Antibody against the spore protein Tlp: replacements at the interface, step by step

Target, small acid-soluble spore protein Tlp from Eubacteriales (possibly one domain of it): MDNNSGTIKEMHEEEGREKIKKLQKKIDTTKYNMEVSSEILAETPSDTQKVKLIEKNKRRRHGIAGLEKEIRDMEEALEK
Starting antibody, heavy and light variable domains: VH: EVQLVESGGGLVQPGGSLRLSCAASGFAFGSYSIHWVRQAPGKGLEWVASITPRFGFTYYADSVKGRFTISADTSKNTAYLQMNSLRAEDTAVYYCARLTRDPDDPGTRTLEYWGQGTLVTVSS VL: DIQMTQSPSSLSASVGDRVTITCRASQSTDYGVAWYQQKPGKAPKLLIYSDTTLQSGVPSRFSGSRSGTDFTLTISSLQPEDFATYYCQQFDPFKSKATFGQGTKVEIK

Predicted complex (target, then binder):
């Protein structure tokens, strides 16, 4: 008679929400780093710094897109 | 010289809509976040929303989420605040401001440059 | 979210007085606090950033300090042009959110 599936489902849902919070924090940190790099690019960087910061921000943008997709997939899984 | 000029304020009925503009000059518009800060009559400053125009990263105060939309047009060096479902408590002078990073303390950010403000009155 | 509690809400002072305004953050933060001056009908003006650094063109009678989560703006000898409302402000860079104290109105006695 130990059908406690509602409580087990609540535990898995809470784990999923905590993972989503961690992914969102990583997105927020990455956005911050992109914004700082963008400000440096506007200020007075050397040509070498410009190239490095532009390429790093391209990788960061790609990384954010991947994390956003991961969050959407997890959100859809929580709805099932 | 960094300049920010707000426009688009006026009188609007509750439930109505209004679009504010923030025209910017004197800096690399896309590289710095632009912030809207409002001040109700006789009250303090309240942060509303921000955008980093190059990336389209937007953030909103809880009091305006779902009702206000911030956007930017980098070809016109202009940020916008679309305000929908306006309420009496949205009555305020709306300022736009540019965020500036302290290079000697890179986590410290301030609103160094402000426009003159534009008044929005929401009244029956 | 970080809240900034500013005190006093208002004060009356005479020219030449030493004025102290305090702002308390609800949580510890590594990021510096800014102070703004606002006169009626005008936009706020940045006075101090990074807790203690004077913005260019700000008179040296203004100073700022930090002790833990307590931040202080001091005007060493109040001048007629200093009657205004003062705001502290903290910025959360990860939420891209500015948080202001509720303001301190400095009035002539």

The antibody sits on a helical surface of the target. Glu35, Glu39 and Glu43 give that surface negative charge, Ser38 and Ala42 are small, and Met34 and Tyr32 offer something larger to pack against. Lys31 and Arg61 add positive charge. At the start, heavy Phe55 and Phe57 in CDR-H2 pack around target Met34, heavy Arg101 in CDR-H3 forms a salt bridge with target Glu39, and light Phe94 in CDR-L3 packs on target Thr29 and Tyr32.

The structures and the binding outcomes are both computed from models of the two proteins together; none of it was measured in a lab. Residues are numbered sequentially along each chain. Each step changes the parent sequence, meaning the best design so far, which at first is the starting antibody. To test yourself, pause after each replacement is named and guess.

The first step is heavy F57L, in CDR-H2. It is predicted to bind worse than the parent sequence, which stays as it was. Phe57 packs on target Lys31, Met34 and Glu35, while the model cannot place Leu57 with confidence. Leucine is still greasy but smaller and has no aromatic ring, so the likely loss is the broad, flat contact that phenylalanine makes here.

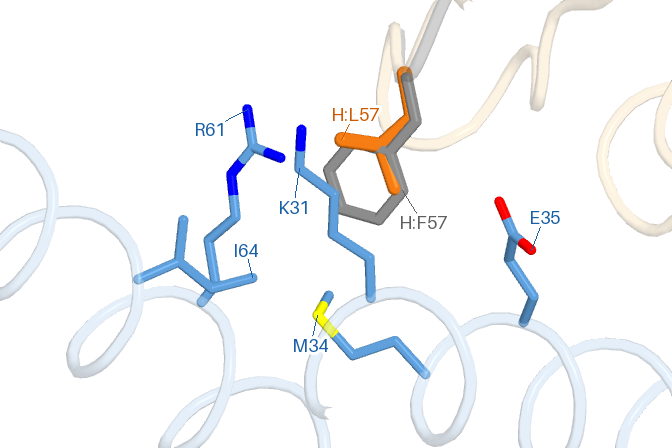
Close-up of heavy F57L laid onto the parent's pose, with the old side chain in gray, the new one in orange and target Lys31, Met34, Glu35, Arg61 and Ile64 in blue. These views use one predicted model apiece and draw its polar contacts as dashes; the text goes by what most predictions agree on, which may be fewer bonds.

The next step moves to CDR-L3 with light F94G. The prediction puts it level with the parent sequence, so the replacement is not carried forward. Phe94 packs on target Thr29 and Tyr32; Gly94 has no side chain and only grazes target Asp28. Heavy Arg101 also stops packing on target Val36. Losing an aromatic ring at no predicted cost suggests that Phe94 adds little in this parent.

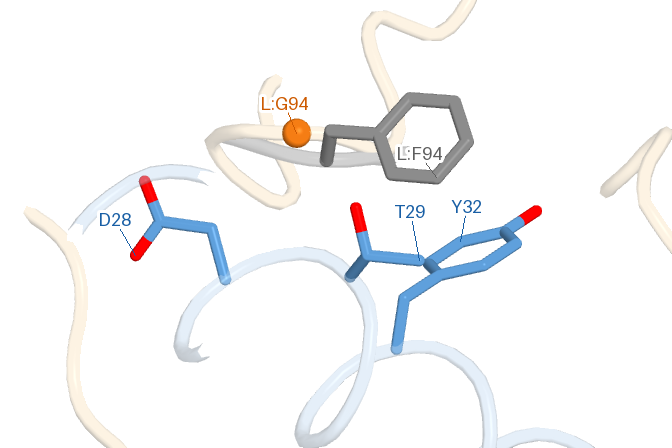
Close-up of light F94G, with target Asp28, Thr29 and Tyr32.

Heavy R109Y, in CDR-H3, comes out far behind in the prediction, and the parent sequence is kept. Arg109 makes only slight contact with target Tyr32 and Glu35 here, and the new tyrosine has no reliable placement. The contacts alone would not predict so large a drop. One plausible reason is charge: arginine is positive beside a surface rich in glutamate, and tyrosine is neutral.

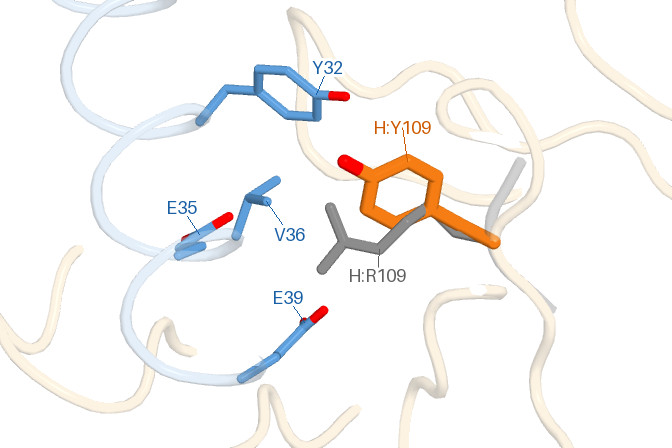
Close-up of heavy R109Y laid onto the parent's pose, with target Tyr32, Glu35, Val36 and Glu39.

Heavy Y32Q + R101K pairs a replacement in CDR-H1 with one in CDR-H3. Together they are predicted to bind worse, and neither is kept. Heavy Tyr32 packs on target Glu39 and Ala42, and Arg101 packs on target Val36 and Glu39 while forming a salt bridge with Glu39. Neither new side chain is placed with confidence. Lysine keeps the positive charge but glutamine gives up an aromatic ring, so the lost ring may matter, though the pair cannot be split to check.

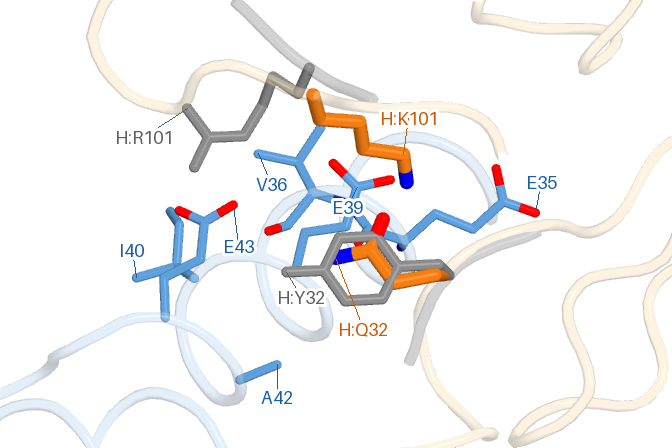
Close-up of heavy R101K and Y32Q laid onto the parent's pose, with target Glu35, Val36, Glu39, Ile40, Ala42 and Glu43.

Back in CDR-H2, the replacement is heavy F55L. This one is predicted to bind better, so Leu55 becomes part of the parent sequence. Phe55 packs on target Met34 and Ser38; Leu55 packs on Met34 and Glu35 instead, and the backbone hydrogen bond from position 55 to target Arg61 remains. Heavy Thr52 loses both its hydrogen bond to target Glu35 and its packing there. The gain despite that loss suggests that a smaller greasy side chain suits this spot better than a bulky ring.

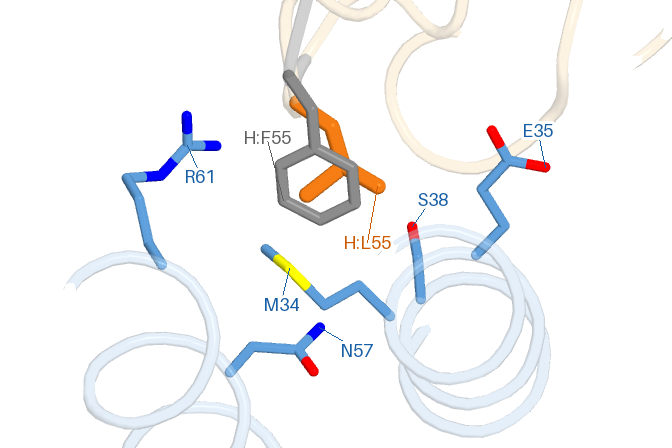
Close-up of heavy F55L, with target Met34, Glu35, Ser38, Asn57 and Arg61.

Heavy F57K returns to the neighboring position 57. It is predicted to bind far worse, and Phe57 stays. The phenylalanine packs on target Lys31, Met34 and Glu35, and the model finds no dependable position for the lysine. Glu35 might have welcomed a positive charge, but Lys31 is just as close and would repel it. Lysine also lacks the ring that packs on Met34.

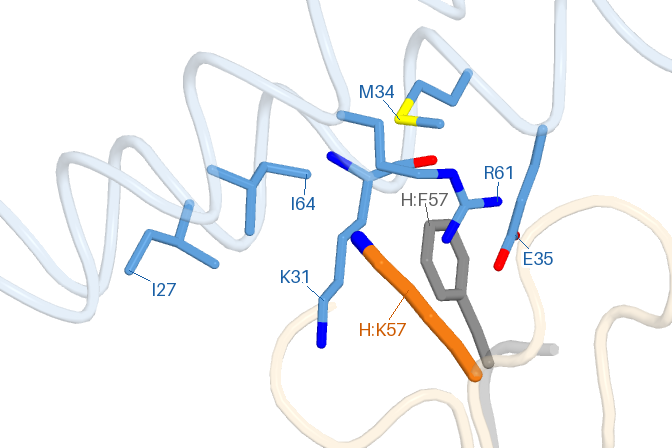
Close-up of heavy F57K laid onto the parent's pose, with target Ile27, Lys31, Met34, Glu35, Arg61 and Ile64.

Heavy R109W puts a large aromatic side chain in CDR-H3. The prediction is again far worse than the parent sequence, which is unchanged. In this parent Arg109 forms a salt bridge with target Glu39, and Trp109 cannot be placed with confidence. Tryptophan has plenty of surface but no charge, so it cannot replace that salt bridge, which probably explains much of the drop.

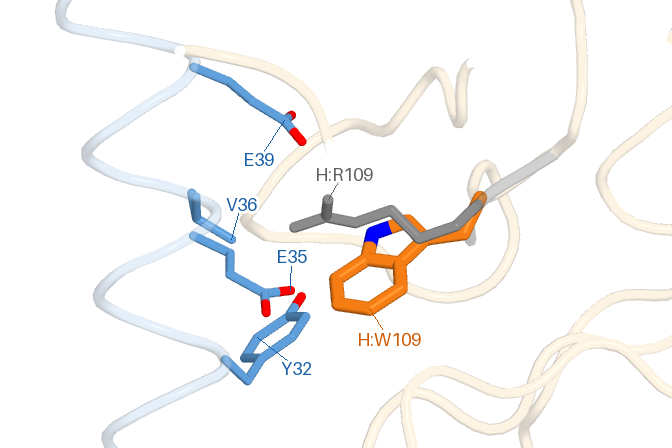
Close-up of heavy R109W laid onto the parent's pose, with target Tyr32, Glu35, Val36 and Glu39.

Heavy S31N + light F94Y changes CDR-H1 and CDR-L3 at once. The pair comes out ahead in the prediction, and both replacements join the parent sequence. Ser31 already bonds to the backbone of target Ser38 through its side chain and makes a second hydrogen bond to Ser38 from its own backbone. Asn31 keeps both, adds a side-chain hydrogen bond to Ser38, and packs on Ser38 and Ala42. Tyr94 packs on target Asp28, Thr29 and Tyr32, just as Phe94 did. The new contacts are all at Asn31, which makes it the likelier source of the gain, but the two were never tried apart.

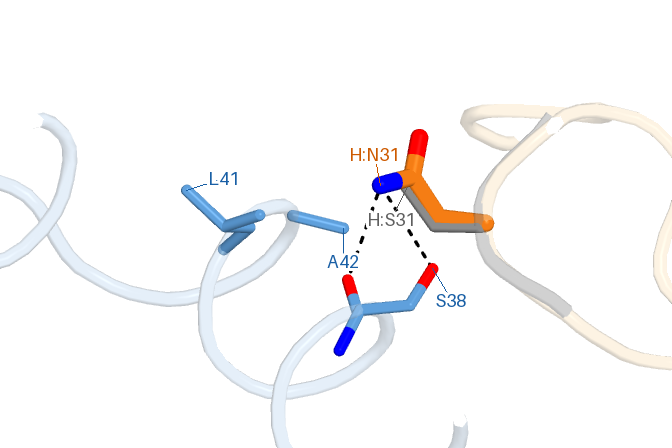
Close-up of heavy S31N, with target Ser38, Leu41 and Ala42.

Light Y31F, in CDR-L1, removes a single hydroxyl group. It makes no real difference in the prediction, and Tyr31 stays. Neither the tyrosine nor the phenylalanine holds a steady contact with the target, so a flat result is what the contacts would suggest.

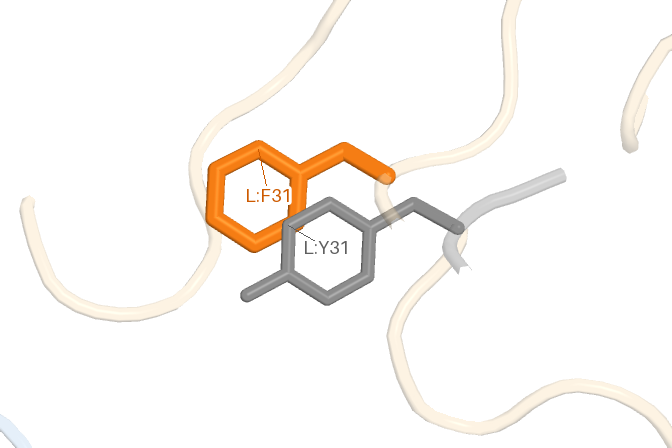
Close-up of light Y31F, where no target residue is close enough to be drawn.

Heavy L55I + Y59K makes two replacements in CDR-H2. It is predicted to bind far worse, and neither is kept. Leu55 packs on target Met34 and Glu35 and holds Arg61 through its backbone; Ile55 only brushes target Ser38 and Glu39. Tyr59 lightly touches target Lys31 and Glu35, and Lys59 has no steady contact. The whole pose shifts, taking with it two hydrogen bonds from Asn31 to target Ser38 and one from heavy Tyr32 to target Glu43. Lysine brings positive charge near Lys31, which may hurt, but the share due to each replacement is unknown.

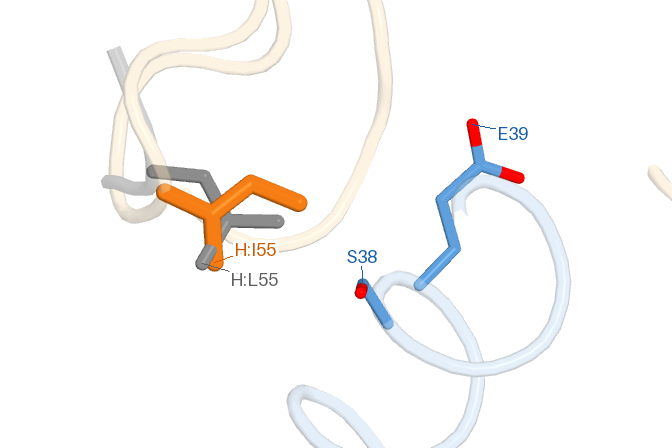
Close-up of heavy L55I, the old binder laid onto the new pose, with target Ser38 and Glu39.

Heavy N31L tests a greasy side chain in CDR-H1. It falls far behind the parent sequence in the prediction, so Asn31 remains. Leu31 keeps the backbone hydrogen bond to target Ser38 and packs on target Leu41 and Ala42, but both side-chain hydrogen bonds to Ser38 are gone. Leucine's side chain cannot form hydrogen bonds, and the extra packing apparently does not make up for that.

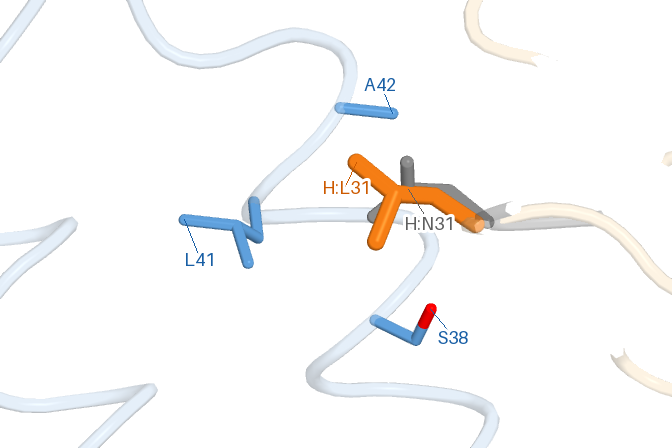
Close-up of heavy N31L, with target Ser38, Leu41 and Ala42.

Heavy R101I + light Y94N changes CDR-H3 and CDR-L3 together. The pair is predicted to bind far worse, and the parent sequence stands. Arg101 packs on target Val36 and forms salt bridges with target Glu39 and Glu43, while Tyr94 packs on target Asp28, Thr29 and Tyr32. Neither replacement has a trustworthy placement. Isoleucine has no charge to offer two glutamates, which is a likely part of the loss, but Y94N came along with it and its share cannot be separated.

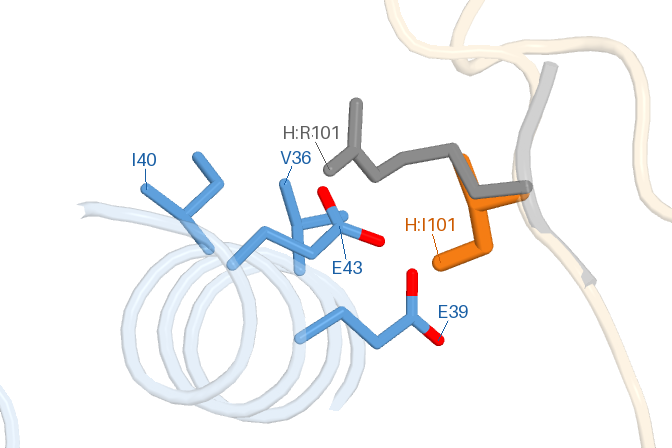
Close-up of heavy R101I laid onto the parent's pose, with target Val36, Glu39, Ile40 and Glu43.

Heavy F57Y is a conservative replacement on paper: the same ring plus a hydroxyl group. Even so, it is predicted to bind far worse, and Phe57 is retained. Phe57 packs on target Lys31, Met34 and Glu35; the model is unsure where Tyr57 goes. The ring is still there, so the added polar group is the probable problem at a position that otherwise packs against Met34.

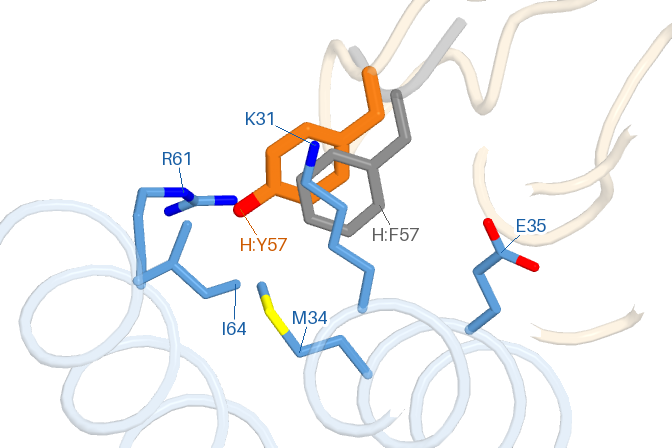
Close-up of heavy F57Y, with target Lys31, Met34, Glu35, Arg61 and Ile64.

Heavy R109Y comes up again, now in a parent sequence that carries Leu55, Asn31 and light Tyr94. The outcome is far worse here too, and Arg109 stays. In this parent, arginine forms a salt bridge with target Glu39, and Tyr109 has no confident position. As before, the missing positive charge is the simplest explanation.

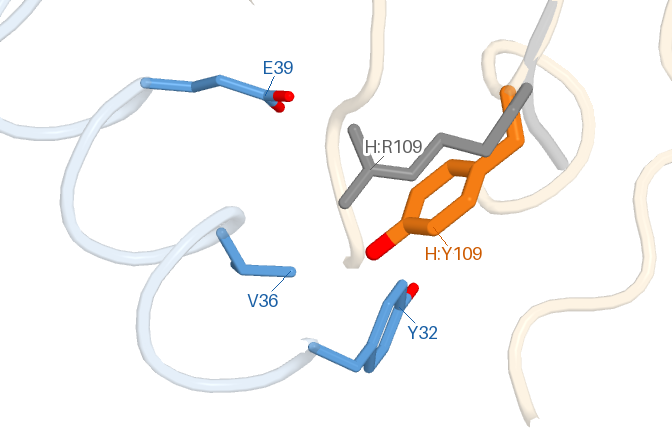
Close-up of heavy R109Y laid onto the parent's pose, with target Tyr32, Val36 and Glu39.

Heavy N31S + R109Y combines that replacement with a return to serine in CDR-H1. The prediction is far worse than the parent sequence, and neither is carried forward. Ser31 keeps two hydrogen bonds to target Ser38 but loses the third and the packing on Ser38 and Ala42. This time Tyr109 is placed, and it both packs on and hydrogen-bonds to target Tyr32, yet the salt bridge to Glu39 is gone. Heavy Tyr32 also stops packing on target Ala42. New contacts with Tyr32 do not seem to replace the lost charge pairing, though N31S may add to the drop.

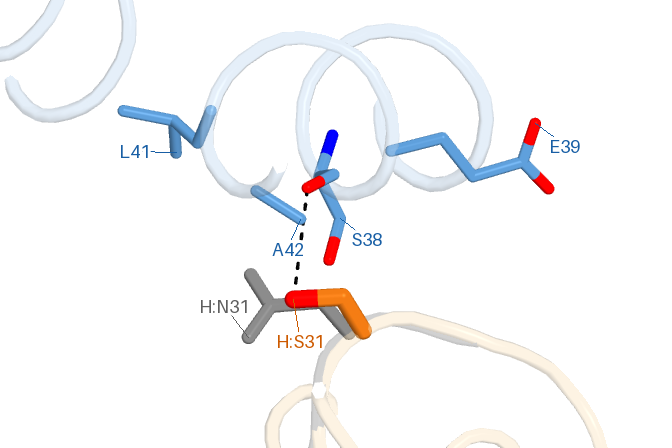
Close-up of heavy N31S, with target Ser38, Glu39, Leu41 and Ala42.

Heavy L55M + R109T touches CDR-H2 and CDR-H3. It, too, is predicted to bind far worse, leaving the parent sequence in place. Leu55 packs on target Met34 and Glu35, with its backbone bonded to Arg61, and Arg109 forms the salt bridge with Glu39. Neither Met55 nor Thr109 is placed with confidence. Threonine is short and uncharged, so the lost salt bridge is a reasonable suspect, but this step cannot say how methionine fares alone.

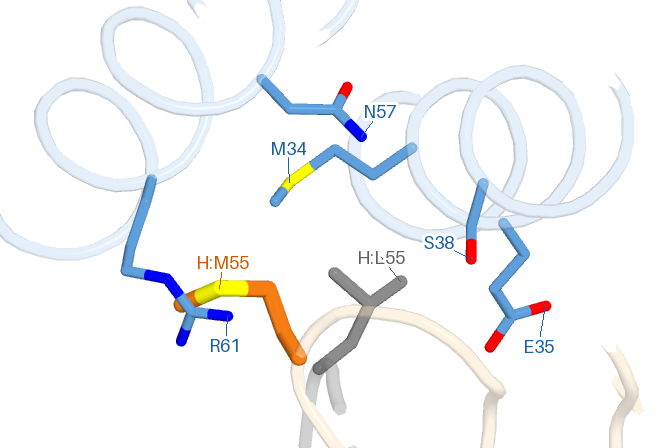
Close-up of heavy L55M laid onto the parent's pose, with target Met34, Glu35, Ser38, Asn57 and Arg61.

Heavy T52A trims a side chain in CDR-H2. It is predicted to bind better, and Ala52 enters the parent sequence. Thr52 makes only faint contact with target Glu35 and Ser38, whereas Ala52 packs on Glu35. The backbone hydrogen bond from heavy Asn31 to target Ser38 is lost along the way. A smaller, nonpolar side chain may simply fit better against Glu35 here.

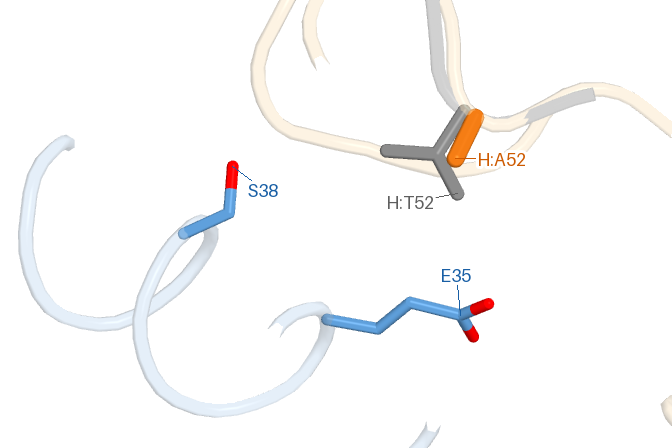
Close-up of heavy T52A, with target Glu35 and Ser38.

Heavy G30S, in CDR-H1, adds a small polar side chain. It is predicted to bind far worse, and Gly30 stays. Both glycine and serine make only marginal contact with target Ser38, so the contacts do not explain the size of the drop.

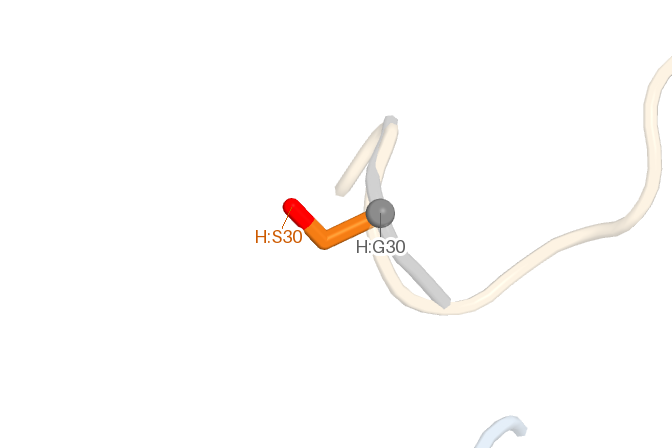
Close-up of heavy G30S, where no target residue is close enough to be drawn.

That was the last step. The overall best is the parent sequence as T52A left it, with heavy S31N, T52A and F55L plus light F94Y. It is predicted to bind far better than the starting antibody, with moderate confidence in the modelled interface: VH: EVQLVESGGGLVQPGGSLRLSCAASGFAFGNYSIHWVRQAPGKGLEWVASIAPRLGFTYYADSVKGRFTISADTSKNTAYLQMNSLRAEDTAVYYCARLTRDPDDPGTRTLEYWGQGTLVTVSS VL: DIQMTQSPSSLSASVGDRVTITCRASQSTDYGVAWYQQKPGKAPKLLIYSDTTLQSGVPSRFSGSRSGTDFTLTISSLQPEDFATYYCQQFDPYKSKATFGQGTKVEIK

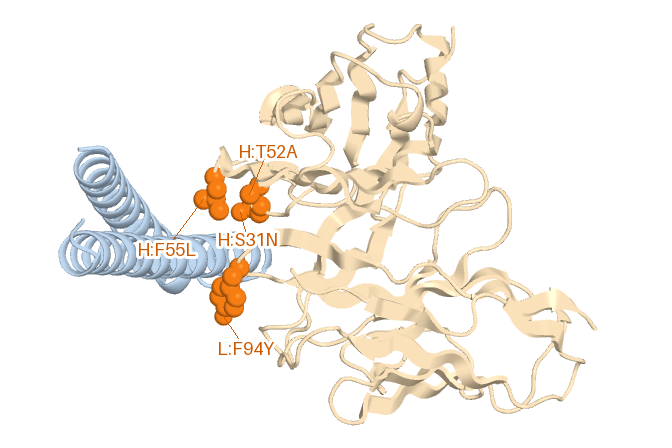
The whole final complex, with the target in pale blue, the binder in pale orange and the side chains that differ from the start as orange spheres.

What does this target want from a binder? The predictions favor positive charge facing its glutamates. Heavy Arg109, paired with target Glu39, is the clearest case: tyrosine and tryptophan each fall far behind when tried alone, and the pairs that remove this arginine do no better. Heavy Arg101, which reaches Glu39 and Glu43, looks similar, but it was only ever replaced alongside another residue, so its own weight is less certain.

Around target Met34, the predictions favor a greasy surface of the right shape. Heavy position 57 wants phenylalanine: leucine, lysine and tyrosine all do worse there, which argues for a ring without a polar group. Position 55 prefers leucine to phenylalanine. Isoleucine and methionine appeared there only in losing pairs, so they are doubtful rather than ruled out. At position 52, small alanine is favored over threonine.

Near target Ser38, heavy position 31 should carry a side chain that can hydrogen-bond. Asparagine is clearly favored over leucine; its edge over serine is likely but was never isolated. Keep Gly30 beside it, even though the contacts don't say why. Heavy Tyr32, which packs on target Glu39 and Ala42, is also best kept, with the caution that glutamine was tried there only together with R101K.

The light chain seems more forgiving. Position 94 lies against target Asp28, Thr29 and Tyr32, and tyrosine serves in the final design, but glycine cost nothing in the starting antibody and asparagine was tested only alongside the loss of Arg101. Light position 31 has no steady contact and appears neutral. The main things to avoid are giving up the arginine at heavy 109, putting polar or charged groups at heavy 57, and trading the hydrogen bonds at heavy 31 for greasy packing.